The target is bacterial 2-C-methyl-D-erythritol 2,4-cyclodiphosphate synthase.

Target sequence: MNLKVTRPEDLSLAQRLAERSETRTGFGYDIHAFSPDPSRPLWLGCSRFEGERGLEGHSDADVLAHAIVDALLGAVGCGDIGTHFPNSDPEWRNAPSRDFLAFASRTVKDLGWAISNIDATVIAESPRLGERRNEMRENLATALGIEAGRLSVKATTAEGLGALGRREGIAAHAVATLVRTHKE

Starting minibinder sequence: MEGLAREIIRRLKENPEIEEIKFLLYPKDGSKRAAFLNVIRSPDDVNPVVAVAMLPGEVRSFRFSLRDPGALGRLSALLKELAENYDIKEV

This is the structural model for those sequences.
Amino acid sequence: MNLKVTRPEDLSLAQRLAERSETRTGFGYDIHAFSPDPSRPLWLGCSRFEGERGLEGHSDADVLAHAIVDALLGAVGCGDIGTHFPNSDPEWRNAPSRDFLAFASRTVKDLGWAISNIDATVIAESPRLGERRNEMRENLATALGIEAGRLSVKATTAEGLGALGRREGIAAHAVATLVRTHKE
Amino acid sequence: MEGLAREIIRRLKENPEIEEIKFLLYPKDGSKRAAFLNVIRSPDDVNPVVAVAMLPGEVRSFRFSLRDPGALGRLSALLKELAENYDIKEV
């Protein structure tokens, strides 16, 4: 781009163009142990997995949704899910993670950013996630209020290594990229 | 609710290190699910404060400047609306 700045109004235009290209990146990670309670449902990516062991936690323990929330909040410098929704307060026990996703999405929007894309990975020996990845992607995108094409959901195992490989829990990580918007 | 809104604004004006003030919203009708209100200081200058309410199935928010003379009235209105259905407790 070969913008020449020769007048005060040209300087303002150049500044706006530079601001429109600005991006921020956030990273989120979360891990939850499997619950000893056999009645605890498993939630991943705002999707319920019937007949599977649930995860321990104060909300619905949706580790994938939580990693995405942390990536979004981190990108705007607003801490993480634990900063806003401390697990020390029992009133969060049944809060669905779609509400946390909507909160994070609204927060970044109100701070002047739009979600460009999110790339997220679930690390689990079980359940098998391949057939449910599109469902998780669509449900997450709905909760975030974005097009599903801006969200990638991937799954892998720990290859039998460590706590995740011993089936002690499930982890997830996410990267979110934001682009600056100009609101009037 | 004007008193609470005034206190929130005073605390944020007088204490730049405070990044957020958090409230738990307890439903008056006895349902078990709380809601949440965060008043968050923005890390940049575009919209320096954001009030975000996470209600069951709904997110409500607005942005304001501590220097905006209308901030007290708008925050008071939000708190009054929430107080119709919730007991508000700072956490």

All structures and binding changes described here come from computational prediction, not from laboratory measurement.

## Trial 1: V52W

What happens when binder V52, which rests against target F103 from strand 3, becomes tryptophan?

V52W scores below the starting design, which remains the current lead. The variant cannot be placed reliably on the target, perhaps because the large indole lacks room beside F103.

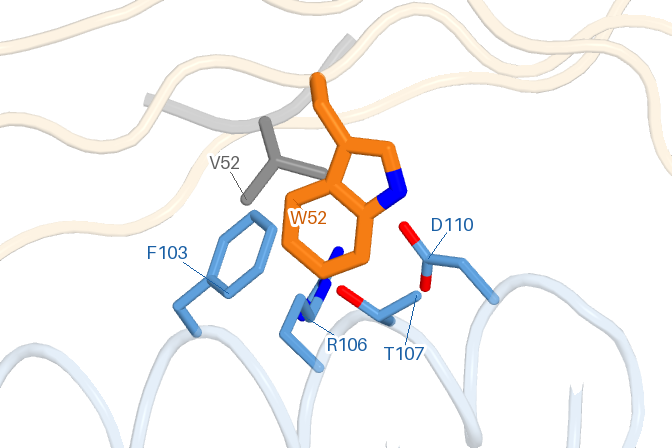
V52W is shown near target F103, R106, T107 and D110, with the old side chain gray, the new one orange and target residues blue. Dashes in these pictures mark polar contacts in a single prediction; the discussion ignores those that don't recur across predictions.

## Trial 2: L24R

Binder L24 on strand 1 lies against target W92, so how does arginine fare there?

L24R is predicted to strengthen binding greatly and becomes the current lead. The arginine forms salt bridges with target D89 and E91, suggesting that a positive charge suits this acidic patch. Elsewhere, binder P43 meets target C78, binder D44 pairs with the target's own R24, and binder N38 moves its hydrogen bond to the backbone of target H84.

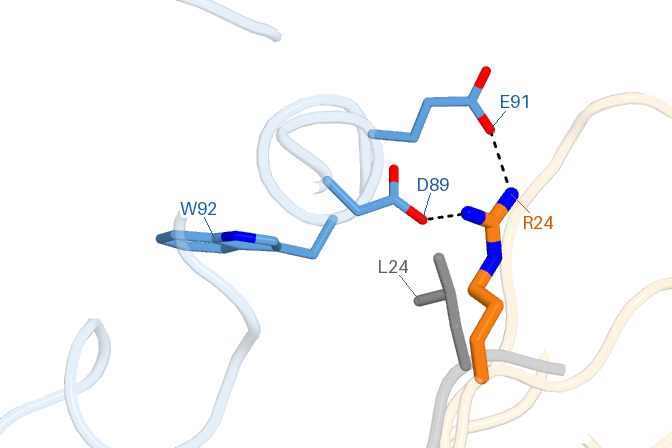
L24R is shown with target D89, E91 and W92.

## Trial 3: P43Y

What does tyrosine do in place of binder P43, a loop residue touching target G77 and C78?

P43Y comes out far behind the current lead in the prediction. No dependable binding arrangement emerges. The ring may crowd the target loop, or the binder loop may need proline's rigidity.

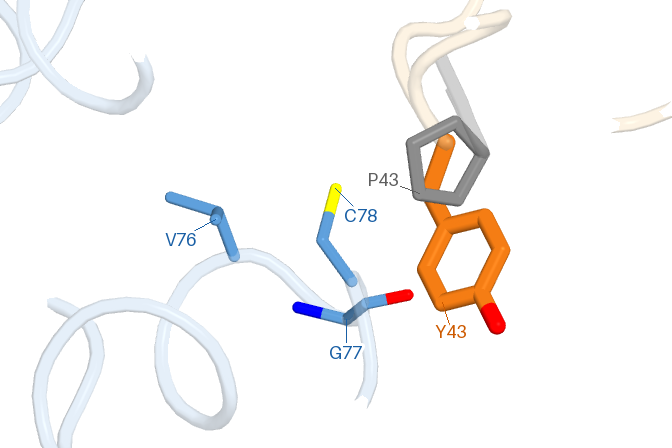
P43Y is laid onto the earlier design's pose beside target V76, G77 and C78.

## Trial 4: F36Y

On strand 2, binder F36 contacts target F85 and W92; what follows when tyrosine adds a hydroxyl?

F36Y is predicted to be beneficial and joins L24R in the current lead. The ring keeps both aromatic partners and also touches target P86, while hydrogen bonds form to target D89 and the W92 backbone. Tyrosine probably satisfies polar groups at the rim of this patch without sacrificing packing.

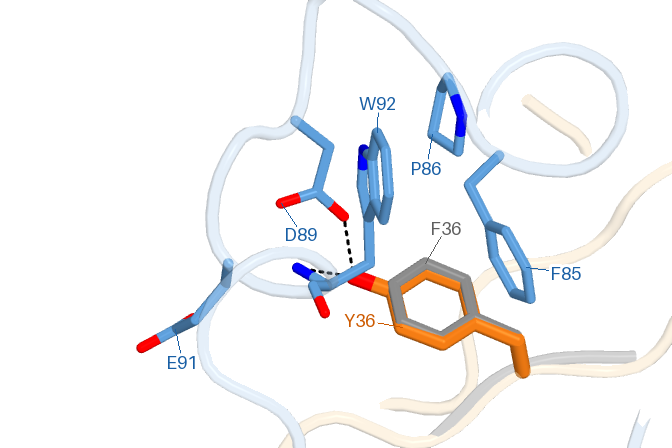
F36Y is shown among target F85, P86, D89 and W92.

## Trial 5: V52S

How does a small, polar serine compare with binder V52 against target F103?

V52S scores below the current lead. Serine still touches F103, and binder I40 now packs there too, but the salt bridge from binder D44 to target R180 is among the contacts lost. Since tryptophan also fell behind, a modest hydrophobic side chain seems the best fit.

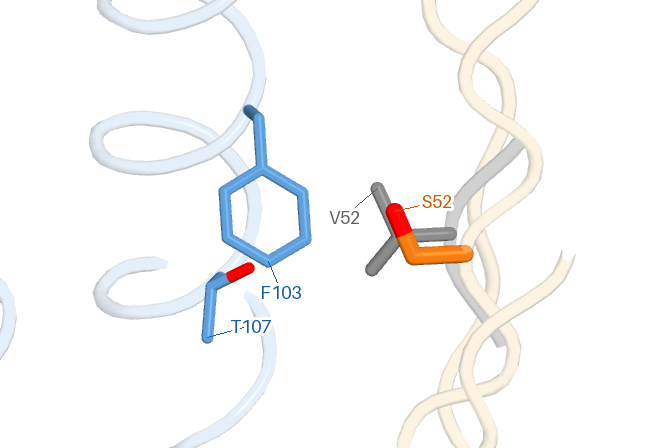
V52S is shown beside target F103 and T107.

## Trial 6: S61N

Binder S61 on strand 4 hydrogen-bonds to target R106 and D110, so what if it becomes asparagine?

The prediction puts S61N far behind, with no trustworthy placement of the binder. Asparagine can also form hydrogen bonds, but its extra length may not fit where the strand runs close to the target helix.

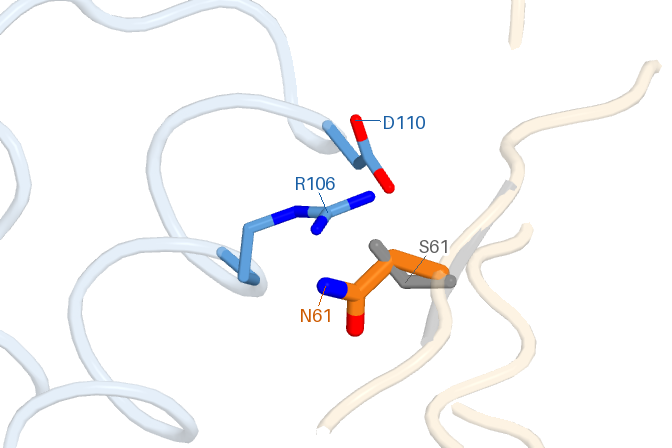
S61N is overlaid on the earlier pose with target R106 and D110.

## Trial 7: Y36V

What is the effect of valine replacing binder Y36, which contacts target F85, P86, D89 and W92?

Y36V is predicted to weaken binding sharply. Valine retains only the packing against W92, and binder N38 loses its bond to the target H84 backbone. This pocket appears to need the reach of an aromatic ring.

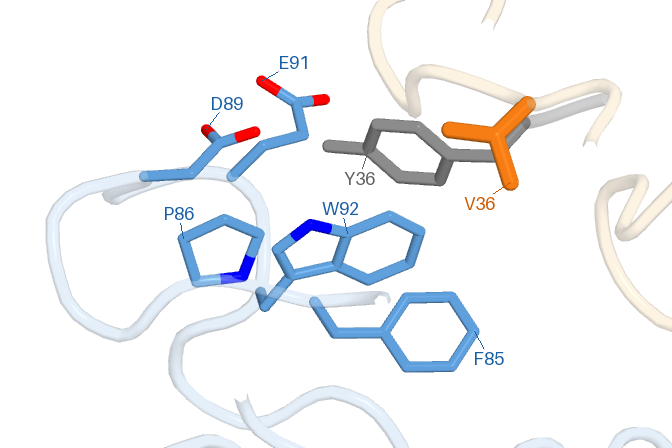
Y36V is shown with target F85, P86, D89 and W92.

## Trial 8: P56R

Binder P56 sits in a loop and only grazes target D99; how does arginine do there?

P56R scores far below the current lead. The modelled complex is too uncertain to show any pairing with D99. Such a light original contact does not explain the drop, though proline may shape the turn between strands 3 and 4.

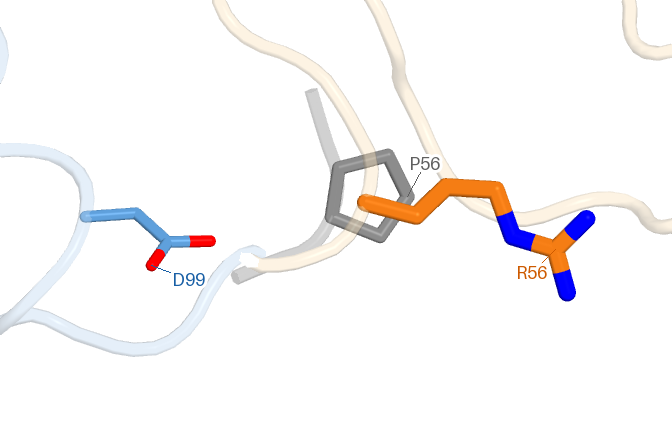
P56R is laid onto the earlier pose near target D99.

## Trial 9: K22L

What happens when leucine replaces binder K22, a strand 1 residue that hydrogen-bonds to the target T83 backbone and leans on H84?

K22L is predicted to be strongly deleterious. Leucine touches target P86 instead, while binder Y36 and V91 lose their contacts with that proline. Lysine's long chain and terminal amine likely provide an anchor that leucine cannot.

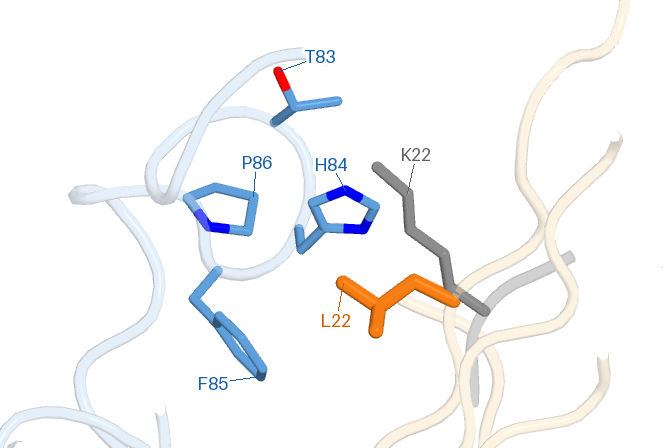
K22L is shown alongside target T83, H84, F85 and P86.

## Trial 10: E20D

Binder E20 on strand 1 lies against target H84 and hydrogen-bonds to it, so what does shortening it to aspartate do?

E20D comes out far behind in the prediction. Aspartate gives up H84 and merely brushes target T83, and binder Y36 loses its bond to the target W92 backbone. Because the charge is unchanged, reach is probably what matters.

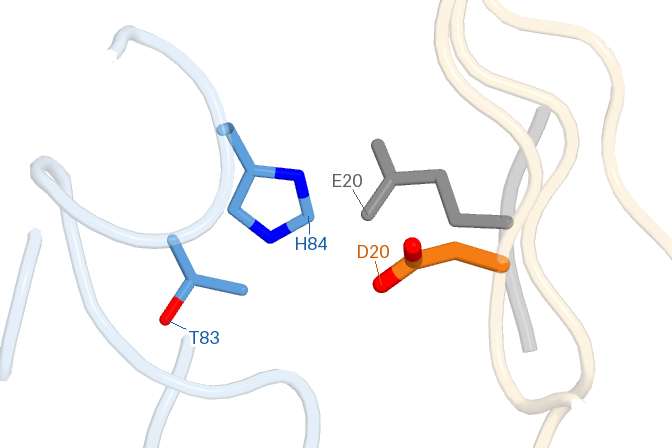
E20D is shown with target T83 and H84.

## Trial 11: M54K

How does lysine compare with binder M54, which extends from strand 3 among target F85, D99, F100 and F103?

M54K is predicted to weaken binding greatly, and no reliable complex results. Although D99 offers an opposite charge, the site is mostly aromatic, and burying an amine there is likely costly.

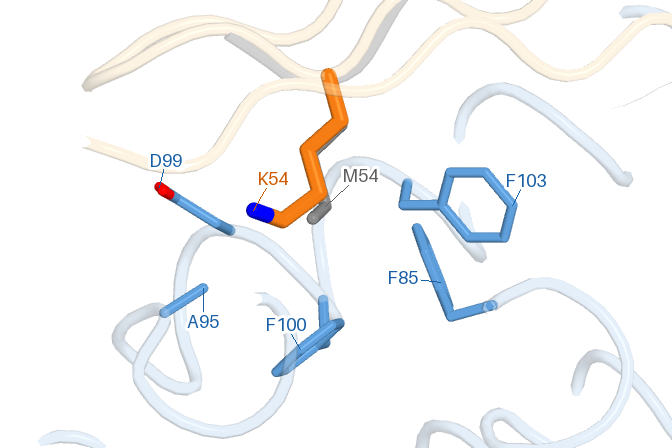
M54K is overlaid on the earlier pose among target F85, D99, F100 and F103.

## Trial 12: V59E

Binder V59 on strand 4 touches target A102, F103 and R106, and its backbone bonds to R106; what if it becomes glutamate?

V59E scores far below the current lead, leaving the binder's position uncertain. Any attraction to R106 presumably fails to repay the loss of nonpolar cover over A102 and F103.

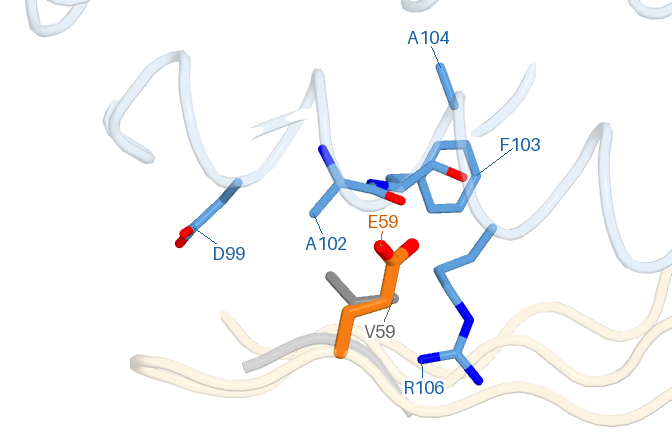
V59E is laid onto the earlier pose near target D99, A102, F103 and R106.

## Trial 13: I40A

What comes of trimming binder I40, a strand 2 residue in faint contact with target C78, H84, F103 and T107, to alanine?

I40A is predicted to be highly deleterious, and the variant finds no convincing seat on the target. Isoleucine may fill space or support the binder's sheet in ways its light contacts do not reveal.

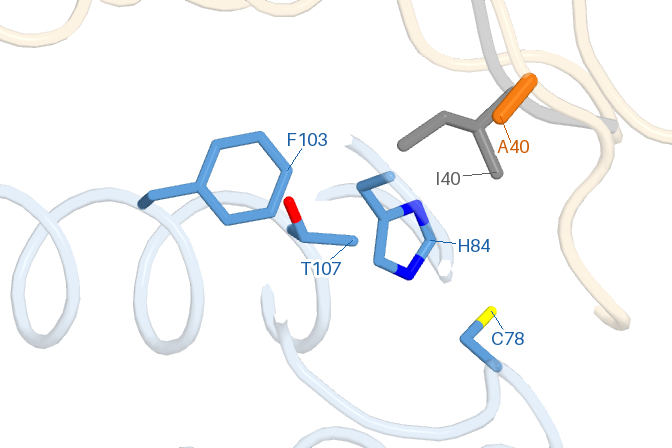
I40A is overlaid on the earlier pose with target C78, H84, F103 and T107.

## Trial 14: V50N

Binder V50 on strand 3 sits against target D110 and L111, so how does asparagine fare?

In the prediction, V50N falls far behind, without a well-defined binding mode. A polar amide probably matches L111 poorly, and asparagine also favors strands less than valine does.

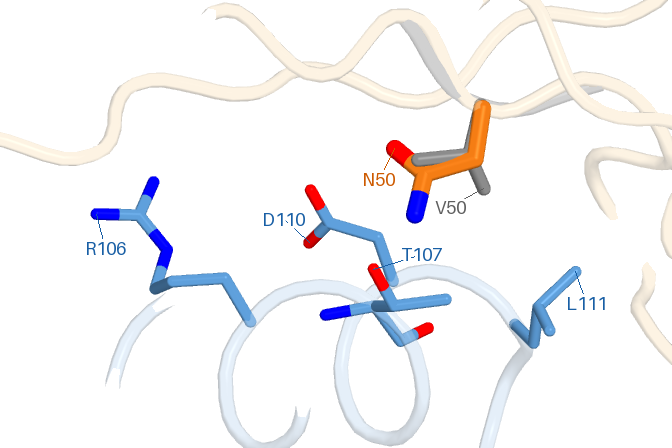
V50N is laid onto the earlier pose beside target T107, D110 and L111.

## Trial 15: S61A

What if binder S61, the hydrogen-bond partner of target R106 and D110, loses its hydroxyl to become alanine?

S61A scores far below the current lead. The binder shifts, alanine lands on target L111, and binder E20 and K22 lose hold of target H84. Taken with S61N, this suggests that the site needs both small size and hydrogen bonding.

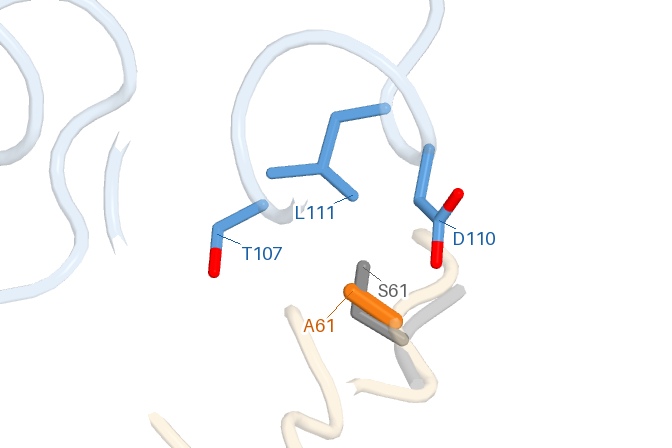
S61A is shown near target T107, D110 and L111, with the old binder laid onto the new pose.

## Trial 16: P48H

Binder P48 on strand 3 has no consistent contact with the target; what does histidine do there?

P48H scores above the current lead and is carried forward with L24R and F36Y. Histidine makes no lasting contact either, and binder R63 loses its bond to the target D110 backbone, so the contacts do not explain the gain. Removing proline may ease the strand's geometry.

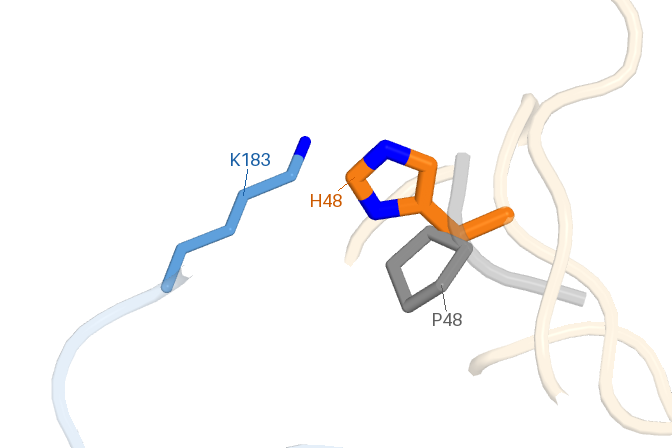
P48H is shown with target K183.

## Trial 17: H48W

How does tryptophan compare with binder H48, which has no regular partner on the target?

H48W is predicted to be roughly neutral, so histidine stays. Tryptophan likewise forms no stable contact, consistent with the idea that losing proline matters more than which ring replaces it.

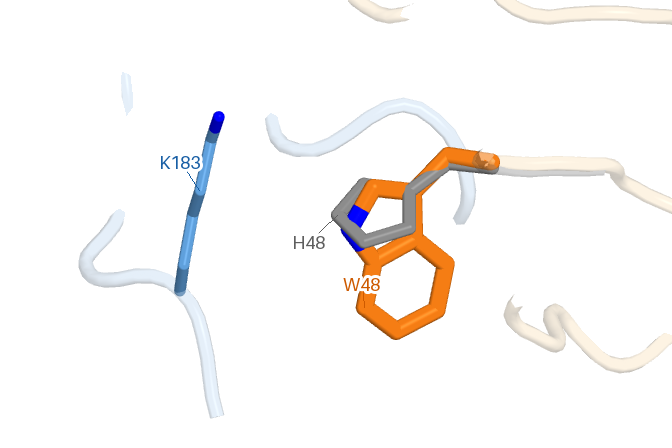
H48W is shown with target K183.

## Trial 18: P43E

What happens when binder P43, resting on target C78, becomes glutamate?

P43E is predicted to weaken binding markedly. Glutamate only skims target R24, V76 and G77, with no salt bridge. As with tyrosine, the likely cost is losing a compact, rigid residue that fits the target loop.

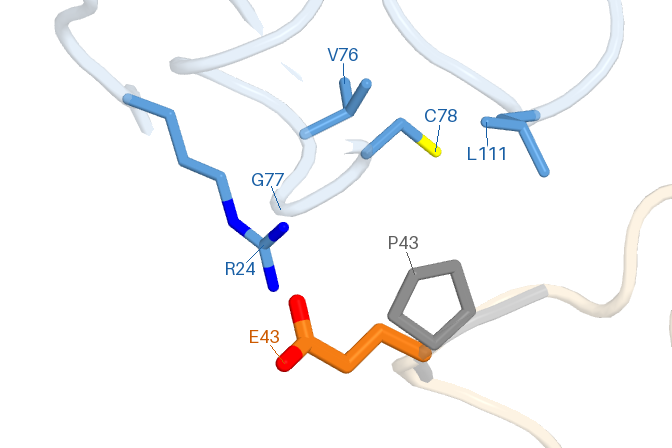
P43E is shown near target R24, V76, G77 and C78.

## The resulting design

The best design overall carries L24R, F36Y and P48H. It scores far above the start, and its interface is predicted with confidence.

Final sequence: MEGLAREIIRRLKENPEIEEIKFRLYPKDGSKRAAYLNVIRSPDDVNHVVAVAMLPGEVRSFRFSLRDPGALGRLSALLKELAENYDIKEV

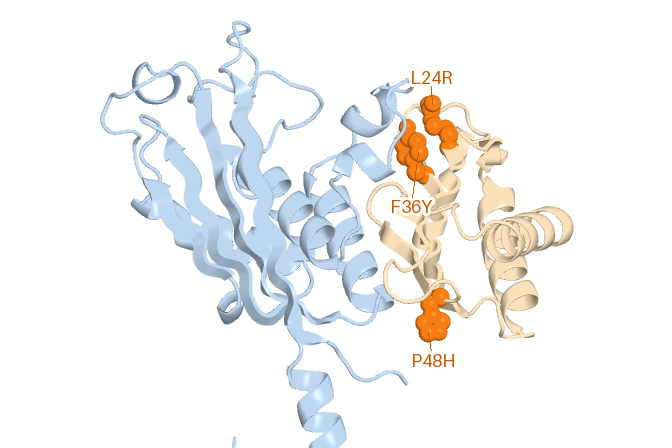
The whole final complex is shown with the target pale blue, the binder pale orange and the side chains that differ from the start as orange spheres.

## What does this target want from a binder?

The predictions favor a sheet with a hydrophobic center. Binder M54, V52 and V59 cover the surface around target F103, V50 meets target L111, and I40 appears to need its bulk. At binder position 36, tyrosine is preferred, combining aromatic packing on target F85 and W92 with hydrogen bonding.

Around that center, they favor polar groups of the right length: binder R24 for target D89 and E91, binder E20 and K22 for target H84 and T83, and binder S61 for target R106 and D110. Proline is favored at binder loop positions 43 and 56, whereas histidine or tryptophan does better at strand position 48.

They argue against putting charged or polar residues in the hydrophobic center, oversizing binder position 52, shortening positions 20, 36 or 40, and making even small changes to the serine at 61.